# Mutating a minibinder against a Spartinivicinus substrate-binding protein

The target was a transporter substrate-binding domain-containing protein from Spartinivicinus, possibly a single domain of it: MSVTTLTCANSFTVGVEDIDYYPFYRYKNKEYSGAAYDILEAFAKKNNYTFTYKGMPITRLLKSYLNGEVDFKFPDNIYWGQQDKKNYSVTYSQPVLKFIDGGLVKPENKGKGIEWLKRLGTLRGFTAWDYLDLIKAKKISLRGVSSLDSLIKQVVSDRLDAAYFNVHVASYYLKHELNKEGVVIFDESLPHTKSNYHLSSIKHAKIINQFNQFLLEEQTSIKKIIEKYELD

The starting design was a helical minibinder of 80 residues: MEDEKAAREQIREKAQTIVDGYEENGGKFTREQAHLFLDLIQLAKEKGFEETAESLSSQLSSADTYEEEIQILKDFLASS

Predicted complex (target, then binder):
């Protein structure tokens, strides 16, 4: 009777983004890692599920997910891709990880406020939604740069007043990749966006409900994971 | 006429921005840059270029890597 408890019938594929967005998640060399991985693996272990993580470019990931080629998608959000999703019944988990897109400034400029900010940097082509009206009114200039590294360097060298970027990704990169912790920091007095990453499924609403219960019951373990990745 | 020409140029400029960002960043993307592929498809739809949007969506969603997606955009830019 006991041998069947190892059945791979509880094996599922999680479609994930093929990018490095550490500490939230990273897909590299066909391996998934980061805070999301640890949370999902803890859930899988508790429920005797086996998750396989399939990294894909974002465009292919959305199509593969909607076509039923993967069982779950992470990250997801009810506000993303609404037109493409309108004919599908997507079930979303409760929030898994919180994120902030915001202004990063030199420490001596923290708290000087929006009136001080004249030169904003973003990644080229990215829309800084929190600042659109100010840019349109020419109260703030916008410079698009090619990389996070260049963006940080231009703030440090006073060619930009602030960088607009994911706060946790930038802070983790500064501390652990550049060994320059704190040379720019998040200024919450500037316009910013707070939102969440969710796990979703079209095919497995019941498993999403189990995952929601896991998030509720295992708050202490999840808090430790979040602290491990400096996402608190 | 001028509106259609301007819209076509906006679509091409966004595609060029994606290609340039990939090459300038040494073949690496952040999530923000990777999302621009979706933004490009949506821009084409919003500007009424439905056939272009569907062609780009079909080709891009069939790619296994961002390198393949970049080549698709380069081919798009070369075709005028």
């Amino acid at each position: 009777m006991s041998v069947t408890t190892l059945t791979c019938a509880n094996s599922f594929t999680v479609g994930v983004e093929d990018i490095d967005y550490y500490p939230f998640y990273r897909y590299k060399n066909k391996e998934y890692s980061g805070a999301a991985y640890d949370i999902l693996e803890a859930f899988a272990k508790k429920n005797n599920y086996t998750f396989t993580y399939k990294g894909m470019p974002i465009t292919r990931l959305l199509k593969s997910y909607l076509n039923g080629e993967v069982d779950f998608k992470f990250p997801d959000n009810i506000y993303w891709g609404q037109q493409d999703k309108k004919n599908y019944s997507v079930t979303y988990s409760q929030p898994v990880l919180k994120f902030i897109d915001g202004g990063l400034v030199k420490p001596e400029n923290k708290g000087k406020g929006i009136e001080w900010l004249k030169r904003l940097g973003t990644l080229r082509g990215f829309t800084a939604w929190d600042y659109l009206d100010l840019i349109k009114a020419k109260k703030i200039s916008l410079r698009g740069v090619s990389s996070l590294d260049s963006l940080i360097k231009q703030v440090v060298s006073d060619r930009l007043d602030a960088a607009y970027f994911n706060v946790h990704v930038a802070s983790y990169y500064l501390k652990h990749e550049l060994n320059k912790e704190g040379v720019v920091i998040f200024d919450e007095s500037l316009p910013h966006t707070k939102s969440n990453y969710h796990l979703s499924s079209i095919k497995h609403a019941k498993i999403i409900n189990q995952f929601n219960q896991f998030l509720l019951e295992e708050q202490t373990s999840i808090k430790k994971i979040i602290e491990k990745y400096e996402l608190d | 006429m001028e509106d259609e020409k301007a819209a076509r140029e906006q679509i091409r400029e966004k595609a060029q921005t994606i290609v340039d960002g990939y090459e300038e960043n040494g073949g690496k993307f952040t999530r923000e840059q990777a999302h621009l592929f979706l933004d490009l498809i949506q821009l084409a739809k919003e500007k009424g270029f439905e056939e272009t949007a569907e062609s780009l969506s079909s080709q891009l969603s069939s790619a296994d890597t961002y390198e393949e997606e970049i080549q698709i955009l380069k081919d798009f830019l070369a075709s005028s």

The binder lay across several parts of the target. Its first helix faced a target loop bearing Arg124 and another bearing Ser146. Its second helix ran past the target's Glu17, Tyr21, Trp80 and Phe126, while its third and fourth approached the target stretch from Pro57 to Lys63.

All structures and binding outcomes described here came from computation, and none from experiment. At each step, mutations were made in the best binder so far, called the parent, and the result was compared with it.

## Step 1: S61W

Ser61, in the binder's third helix, rested against target Thr59 and Lys63. With tryptophan in its place, predicted binding was much weaker, and the mutation was discarded. The indole lay against target Arg60, Lys63 and Asn67 instead, suggesting that it was too bulky to settle beside Thr59.

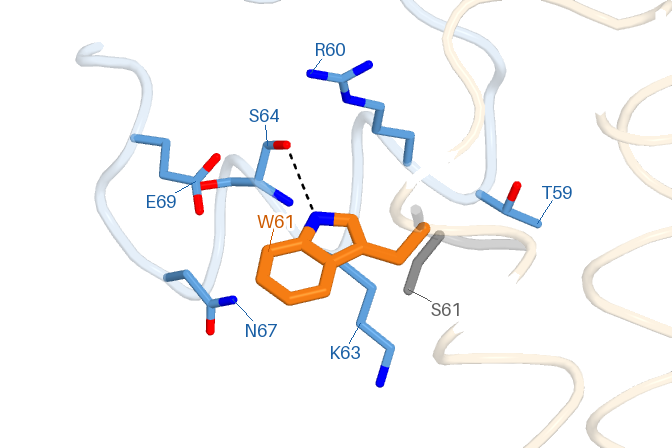
S61W near target Thr59, Arg60, Lys63 and Asn67, with the old side chain gray, the new one orange and target residues blue. Throughout, dashed lines are the polar contacts of just the one model drawn; a bond that most other predictions lack is treated as absent in the text.

## Step 2: E24K/L38V/Y66A

Binder Glu24 formed a salt bridge with target Arg124, and Leu38 contacted target Ile58 and Thr59. Binder Tyr66 lay against target Asp18, Ile19 and Pro57 and hydrogen-bonded to the Ile58 backbone. Mutating all three brought a large predicted loss, so the parent stood.

The binder shifted on the target. Its Lys24 found no steady partner, Val38 moved to target Leu62 and Asp84, and Ala66 only grazed Pro57. Charge reversal beside an arginine and the loss of nonpolar surface could both have contributed.

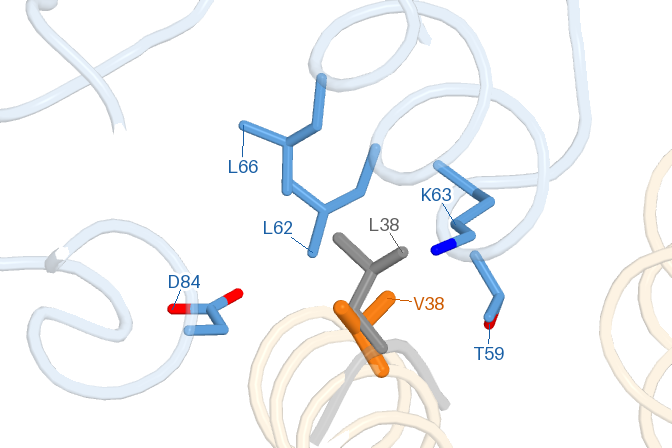
L38V near target Thr59, Leu62 and Asp84, with the old binder laid onto the new pose.

## Step 3: S61G

Binder Ser61, beside target Thr59 and Lys63, was next reduced to glycine. The modelled interaction got stronger, and this variant became the parent. Gly61 hardly touched target Thr59, Arg60 or Lys63. Since it added no firm contact, the benefit may have come from relieving crowding between the two helices.

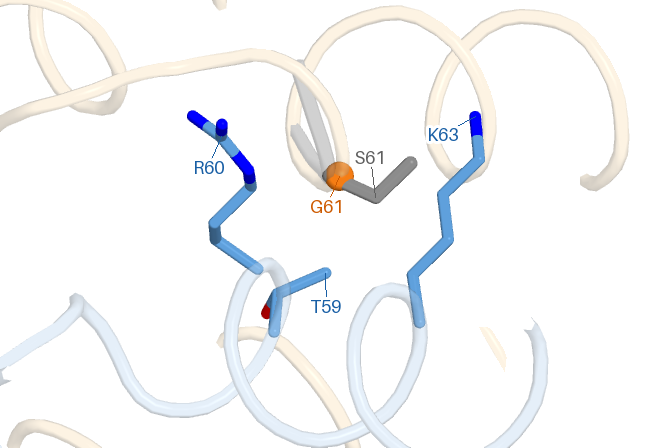
S61G beside target Thr59, Arg60 and Lys63.

## Step 4: Q33Y

Gln33, in the binder's second helix, touched target Leu123 and hydrogen-bonded to the Ser146 backbone. Tyrosine was predicted to weaken binding and was not kept. It merely brushed target Leu123 and Arg124, so its rigid ring probably could not reproduce the bond made by the flexible amide.

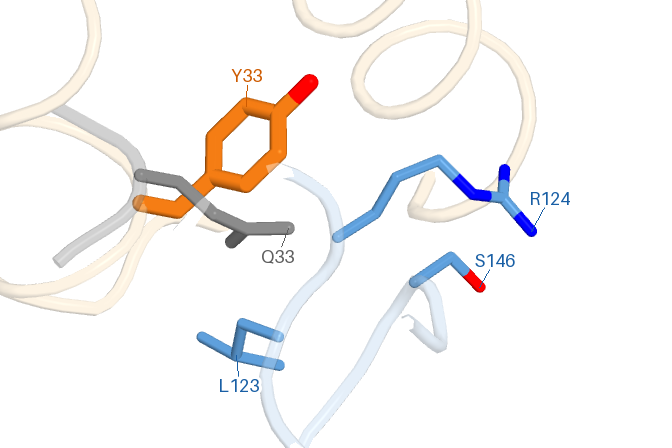
Q33Y with target Leu123, Arg124 and Ser146.

## Step 5: G61E

Binder Gly61, which scarcely reached the target, was replaced by glutamate. The result was a predicted loss, and glycine stayed. Glu61 lay against target Thr59 and Lys63 without forming a salt bridge, and the bridge between binder Lys45 and target Asp84 disappeared. Crowding may again have outweighed the added contacts.

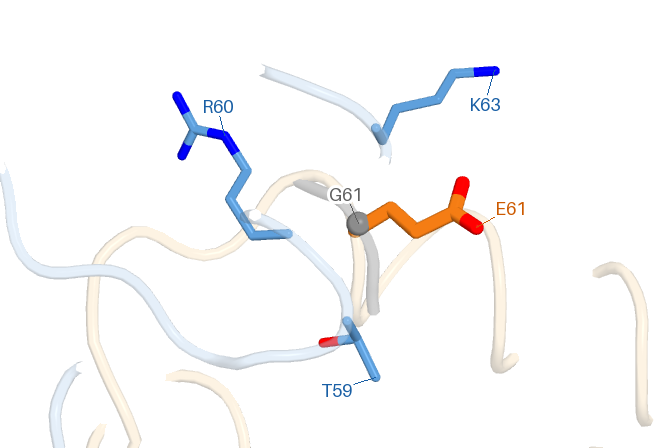
G61E beside target Thr59, Arg60 and Lys63.

## Step 6: R31H

Arg31, in the binder's second helix, lay against target Tyr21 and Trp80, formed a salt bridge with Glu17 and hydrogen-bonded to Tyr25. Predicted binding was weaker with histidine, which was rejected. His31 kept the aromatic contacts and hydrogen-bonded to target Glu17 and Tyr25, but made no salt bridge. Being shorter and largely uncharged, it was probably a poorer match for the carboxylate.

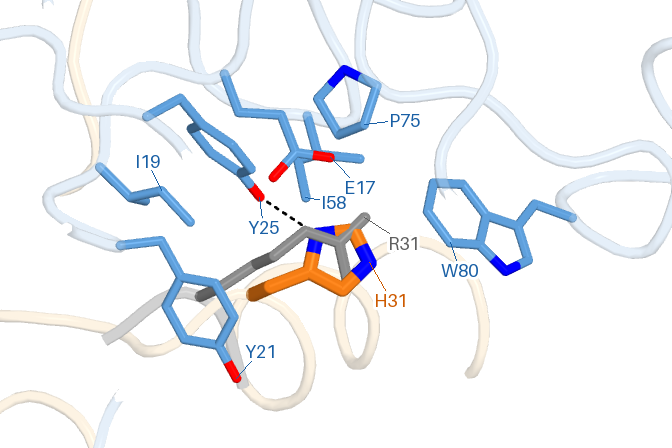
R31H among target Glu17, Tyr21, Tyr25 and Trp80.

## Step 7: R31G

The same binder arginine, with its salt bridge and aromatic neighbours, was then changed to glycine. The modelled interaction got much weaker, and Arg31 was retained. Gly31 made only glancing contact with target Ile19 and Tyr21. Compared with histidine, this larger loss suggested that filling the site and hydrogen bonding mattered alongside charge.

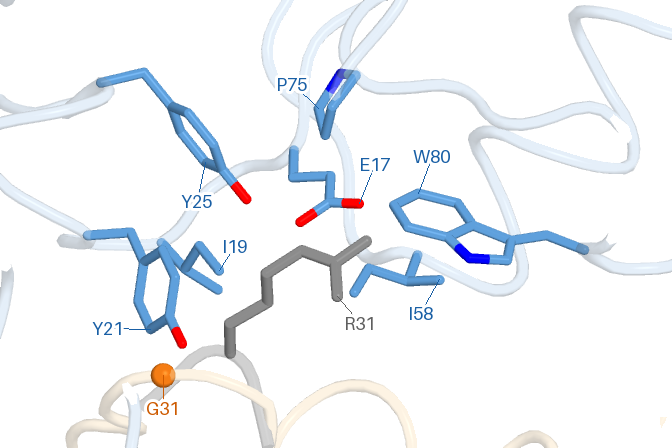
R31G among target Glu17, Ile19, Tyr21, Tyr25 and Trp80.

## Step 8: H35W

His35, one turn along the binder's helix from Arg31, contacted target Ile58. Substituting tryptophan gave a predicted gain and a new parent. Trp35 kept that contact and also reached target Trp80, while binder Leu38 picked up target Leu62. The larger ring likely buried more of this hydrophobic patch.

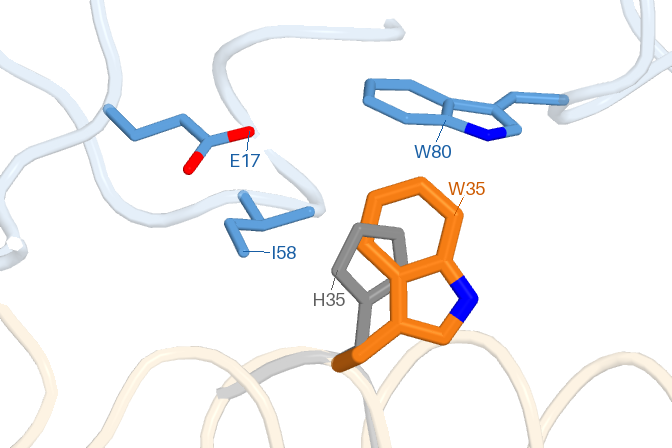
H35W with target Glu17, Ile58 and Trp80.

## Step 9: G21N/K45R

Gly21, in the binder's first helix, had no steady partner, and binder Lys45 formed a salt bridge with target Asp84. The two mutations together were predicted to strengthen binding, and both were carried forward.

Binder Asn21 hydrogen-bonded to the backbone and side chain of target Arg124. Binder Arg45 preserved the salt bridge and also touched target Gln83, although the Leu38 contact with target Leu62 lapsed. Either mutation could have supplied the gain.

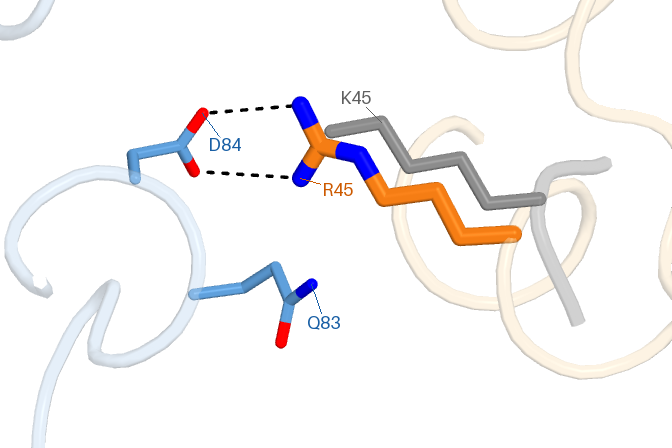
K45R beside target Gln83 and Asp84.

## Step 10: Y66S

Tyr66, in the binder's fourth helix, covered target Asp18, Ile19 and Pro57 and bonded to the Ile58 backbone. Serine caused a large predicted loss and was dropped. It barely reached target Pro57, the binder shifted, and binder Asn21 lost a hydrogen bond to target Arg124. The tyrosine therefore seemed to hold the whole binder in register, which may also explain the shift in step 2.

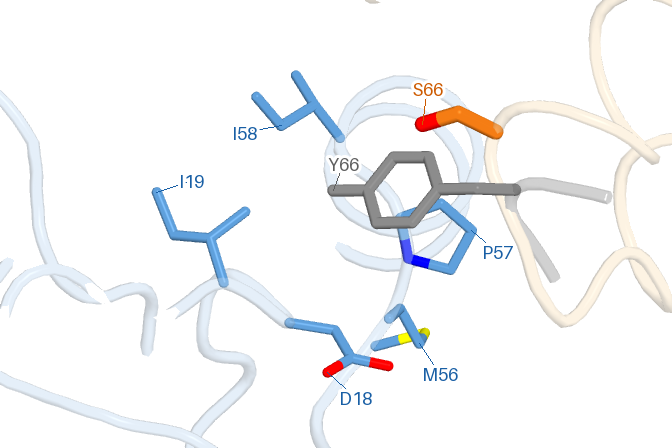
Y66S near target Asp18, Ile19, Pro57 and Ile58.

## Step 11: T17I/S58D

Binder Thr17 rested on target Arg124, and binder Ser58 lightly touched target Lys63. Predicted binding was essentially unchanged by the pair, so the parent remained. Ile17 kept the threonine's contact, and Asp58 formed a salt bridge with Lys63. Such a bridge may add little if water competes for both charges.

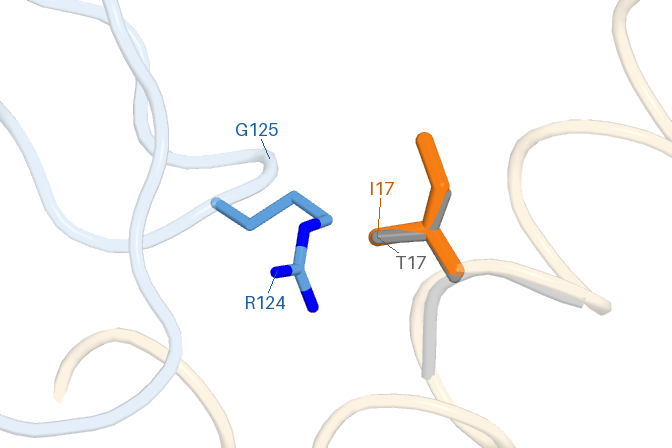
T17I beside target Arg124 and Gly125.

## Step 12: L36Y/L38A/Y66W

Binder Leu36 contacted target Gly125, Leu38 lay on target Ile58 and Thr59, and Tyr66 spanned target Asp18, Ile19 and Pro57. The modelled interaction got weaker with the three mutations, and none was kept.

Tyr36 added hydrogen bonds to the backbone of target Arg124 and Phe126, but Ala38 only skimmed target Thr59. Trp66 stayed in contact, bonding to the backbone of target Asp18 instead of Ile58. Lost leucine packing or the altered bond could have been responsible, but the effects were not separable.

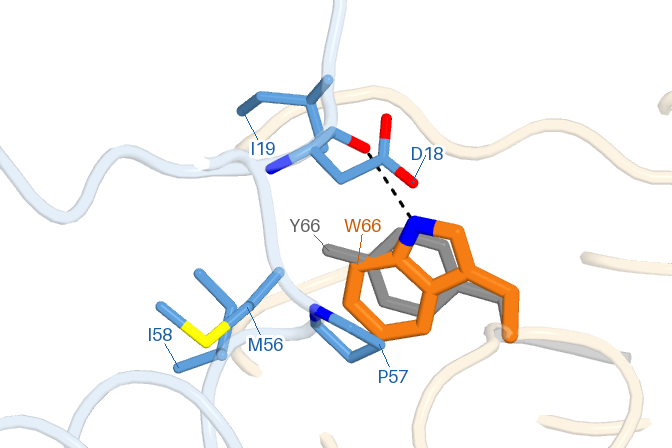
Y66W near target Asp18, Ile19, Pro57 and Ile58.

## Step 13: S58D/I72V

Binder Ser58, at the fringe of target Lys63, was mutated again, now with binder Ile72, which had no steady target contact. Predicted binding held roughly level, and the parent was kept. Asp58 once more paired with Lys63, while Val72 found no partner. For a second time, this salt bridge brought no evident benefit.

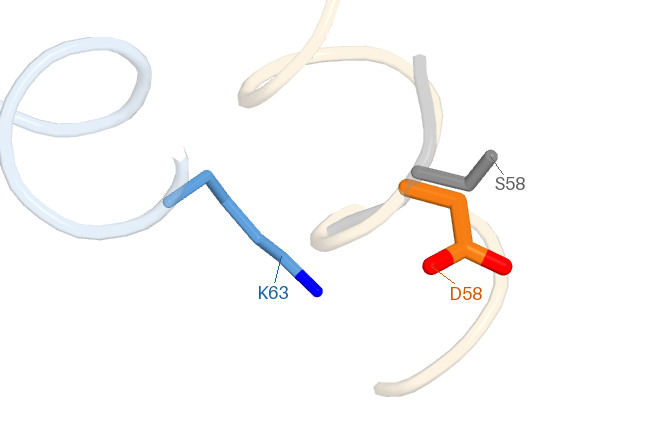
S58D beside target Lys63.

## Step 14: Q33M/G61Y

Binder Gln33 bonded to the target's Ser146 backbone, and binder Gly61 sat lightly by target Thr59, Arg60 and Lys63. The double mutant was predicted to bind far more weakly and was discarded.

Met33 made no steady contact. Tyr61 made several, including hydrogen bonds to the target's Asn67 and Glu69. Both mutations echoed earlier losses, one removing the amide and the other adding bulk at position 61, so either may have contributed.

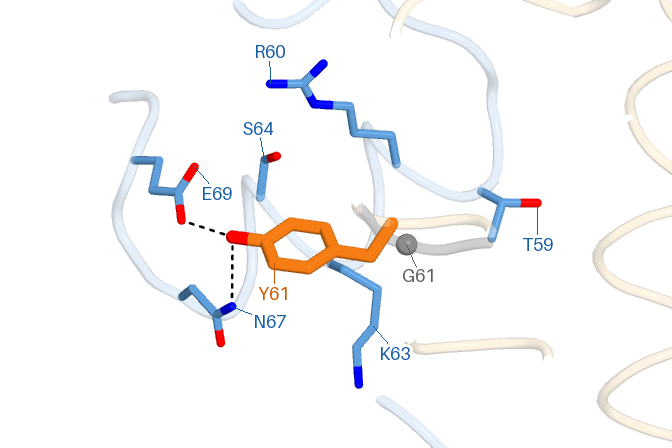
G61Y near target Arg60, Lys63, Ser64, Asn67 and Glu69.

## Step 15: T17I/F29L/E69N

Binder Thr17 contacted target Arg124, Phe29 grazed target Ile19, and binder Glu69 lay at the edge of target Pro57, Thr59 and Arg60. The combination produced a predicted gain and was adopted.

The mutated residues' own contacts changed little and did not explain the result. Elsewhere, the backbone of binder Leu60 gained a hydrogen bond to target Thr59, and Tyr66 gained one to the target's Asp18 backbone. The binder may have seated slightly better, though no single mutation could be credited.

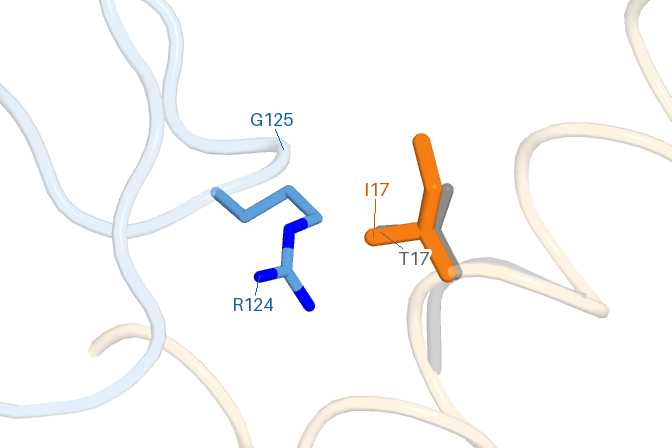
T17I next to target Arg124 and Gly125.

## The final design

The best design carried T17I/G21N/F29L/H35W/K45R/S61G/E69N: MEDEKAAREQIREKAQIIVDNYEENGGKLTREQAWLFLDLIQLAREKGFEETAESLSSQLGSADTYEENIQILKDFLASS

Its predicted binding was much stronger than that of the starting design, and its interface was modelled with confidence.

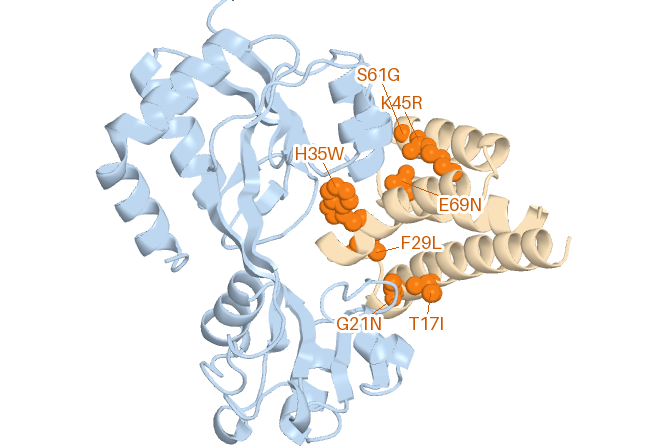
The final complex, with the target pale blue, the binder pale orange and side chains that differ from the start as orange spheres.

## What the predictions favored

The predictions favored two anchors on the binder: a long, positive side chain at position 31, paired with target Glu17 among aromatic rings, and tyrosine at 66, covering target Ile19 and Pro57 while bonding to nearby backbone. They also favored a large aromatic ring at 35, against target Ile58 and Trp80, and an amide at 33, within reach of the target's Ser146 backbone.

Evidence from combined mutations was less direct. It supported Asn21 and Glu24 facing target Arg124, Leu38 on target Ile58 and Thr59, and Arg45 opposite target Asp84.

The changes to avoid were shrinking either anchor, replacing Gln33 with a side chain that loses its hydrogen bond, and adding bulk at position 61, where glycine fared best. Extra contacts alone, whether from a large residue at 61 or a salt bridge to target Lys63, did not ensure stronger predicted binding.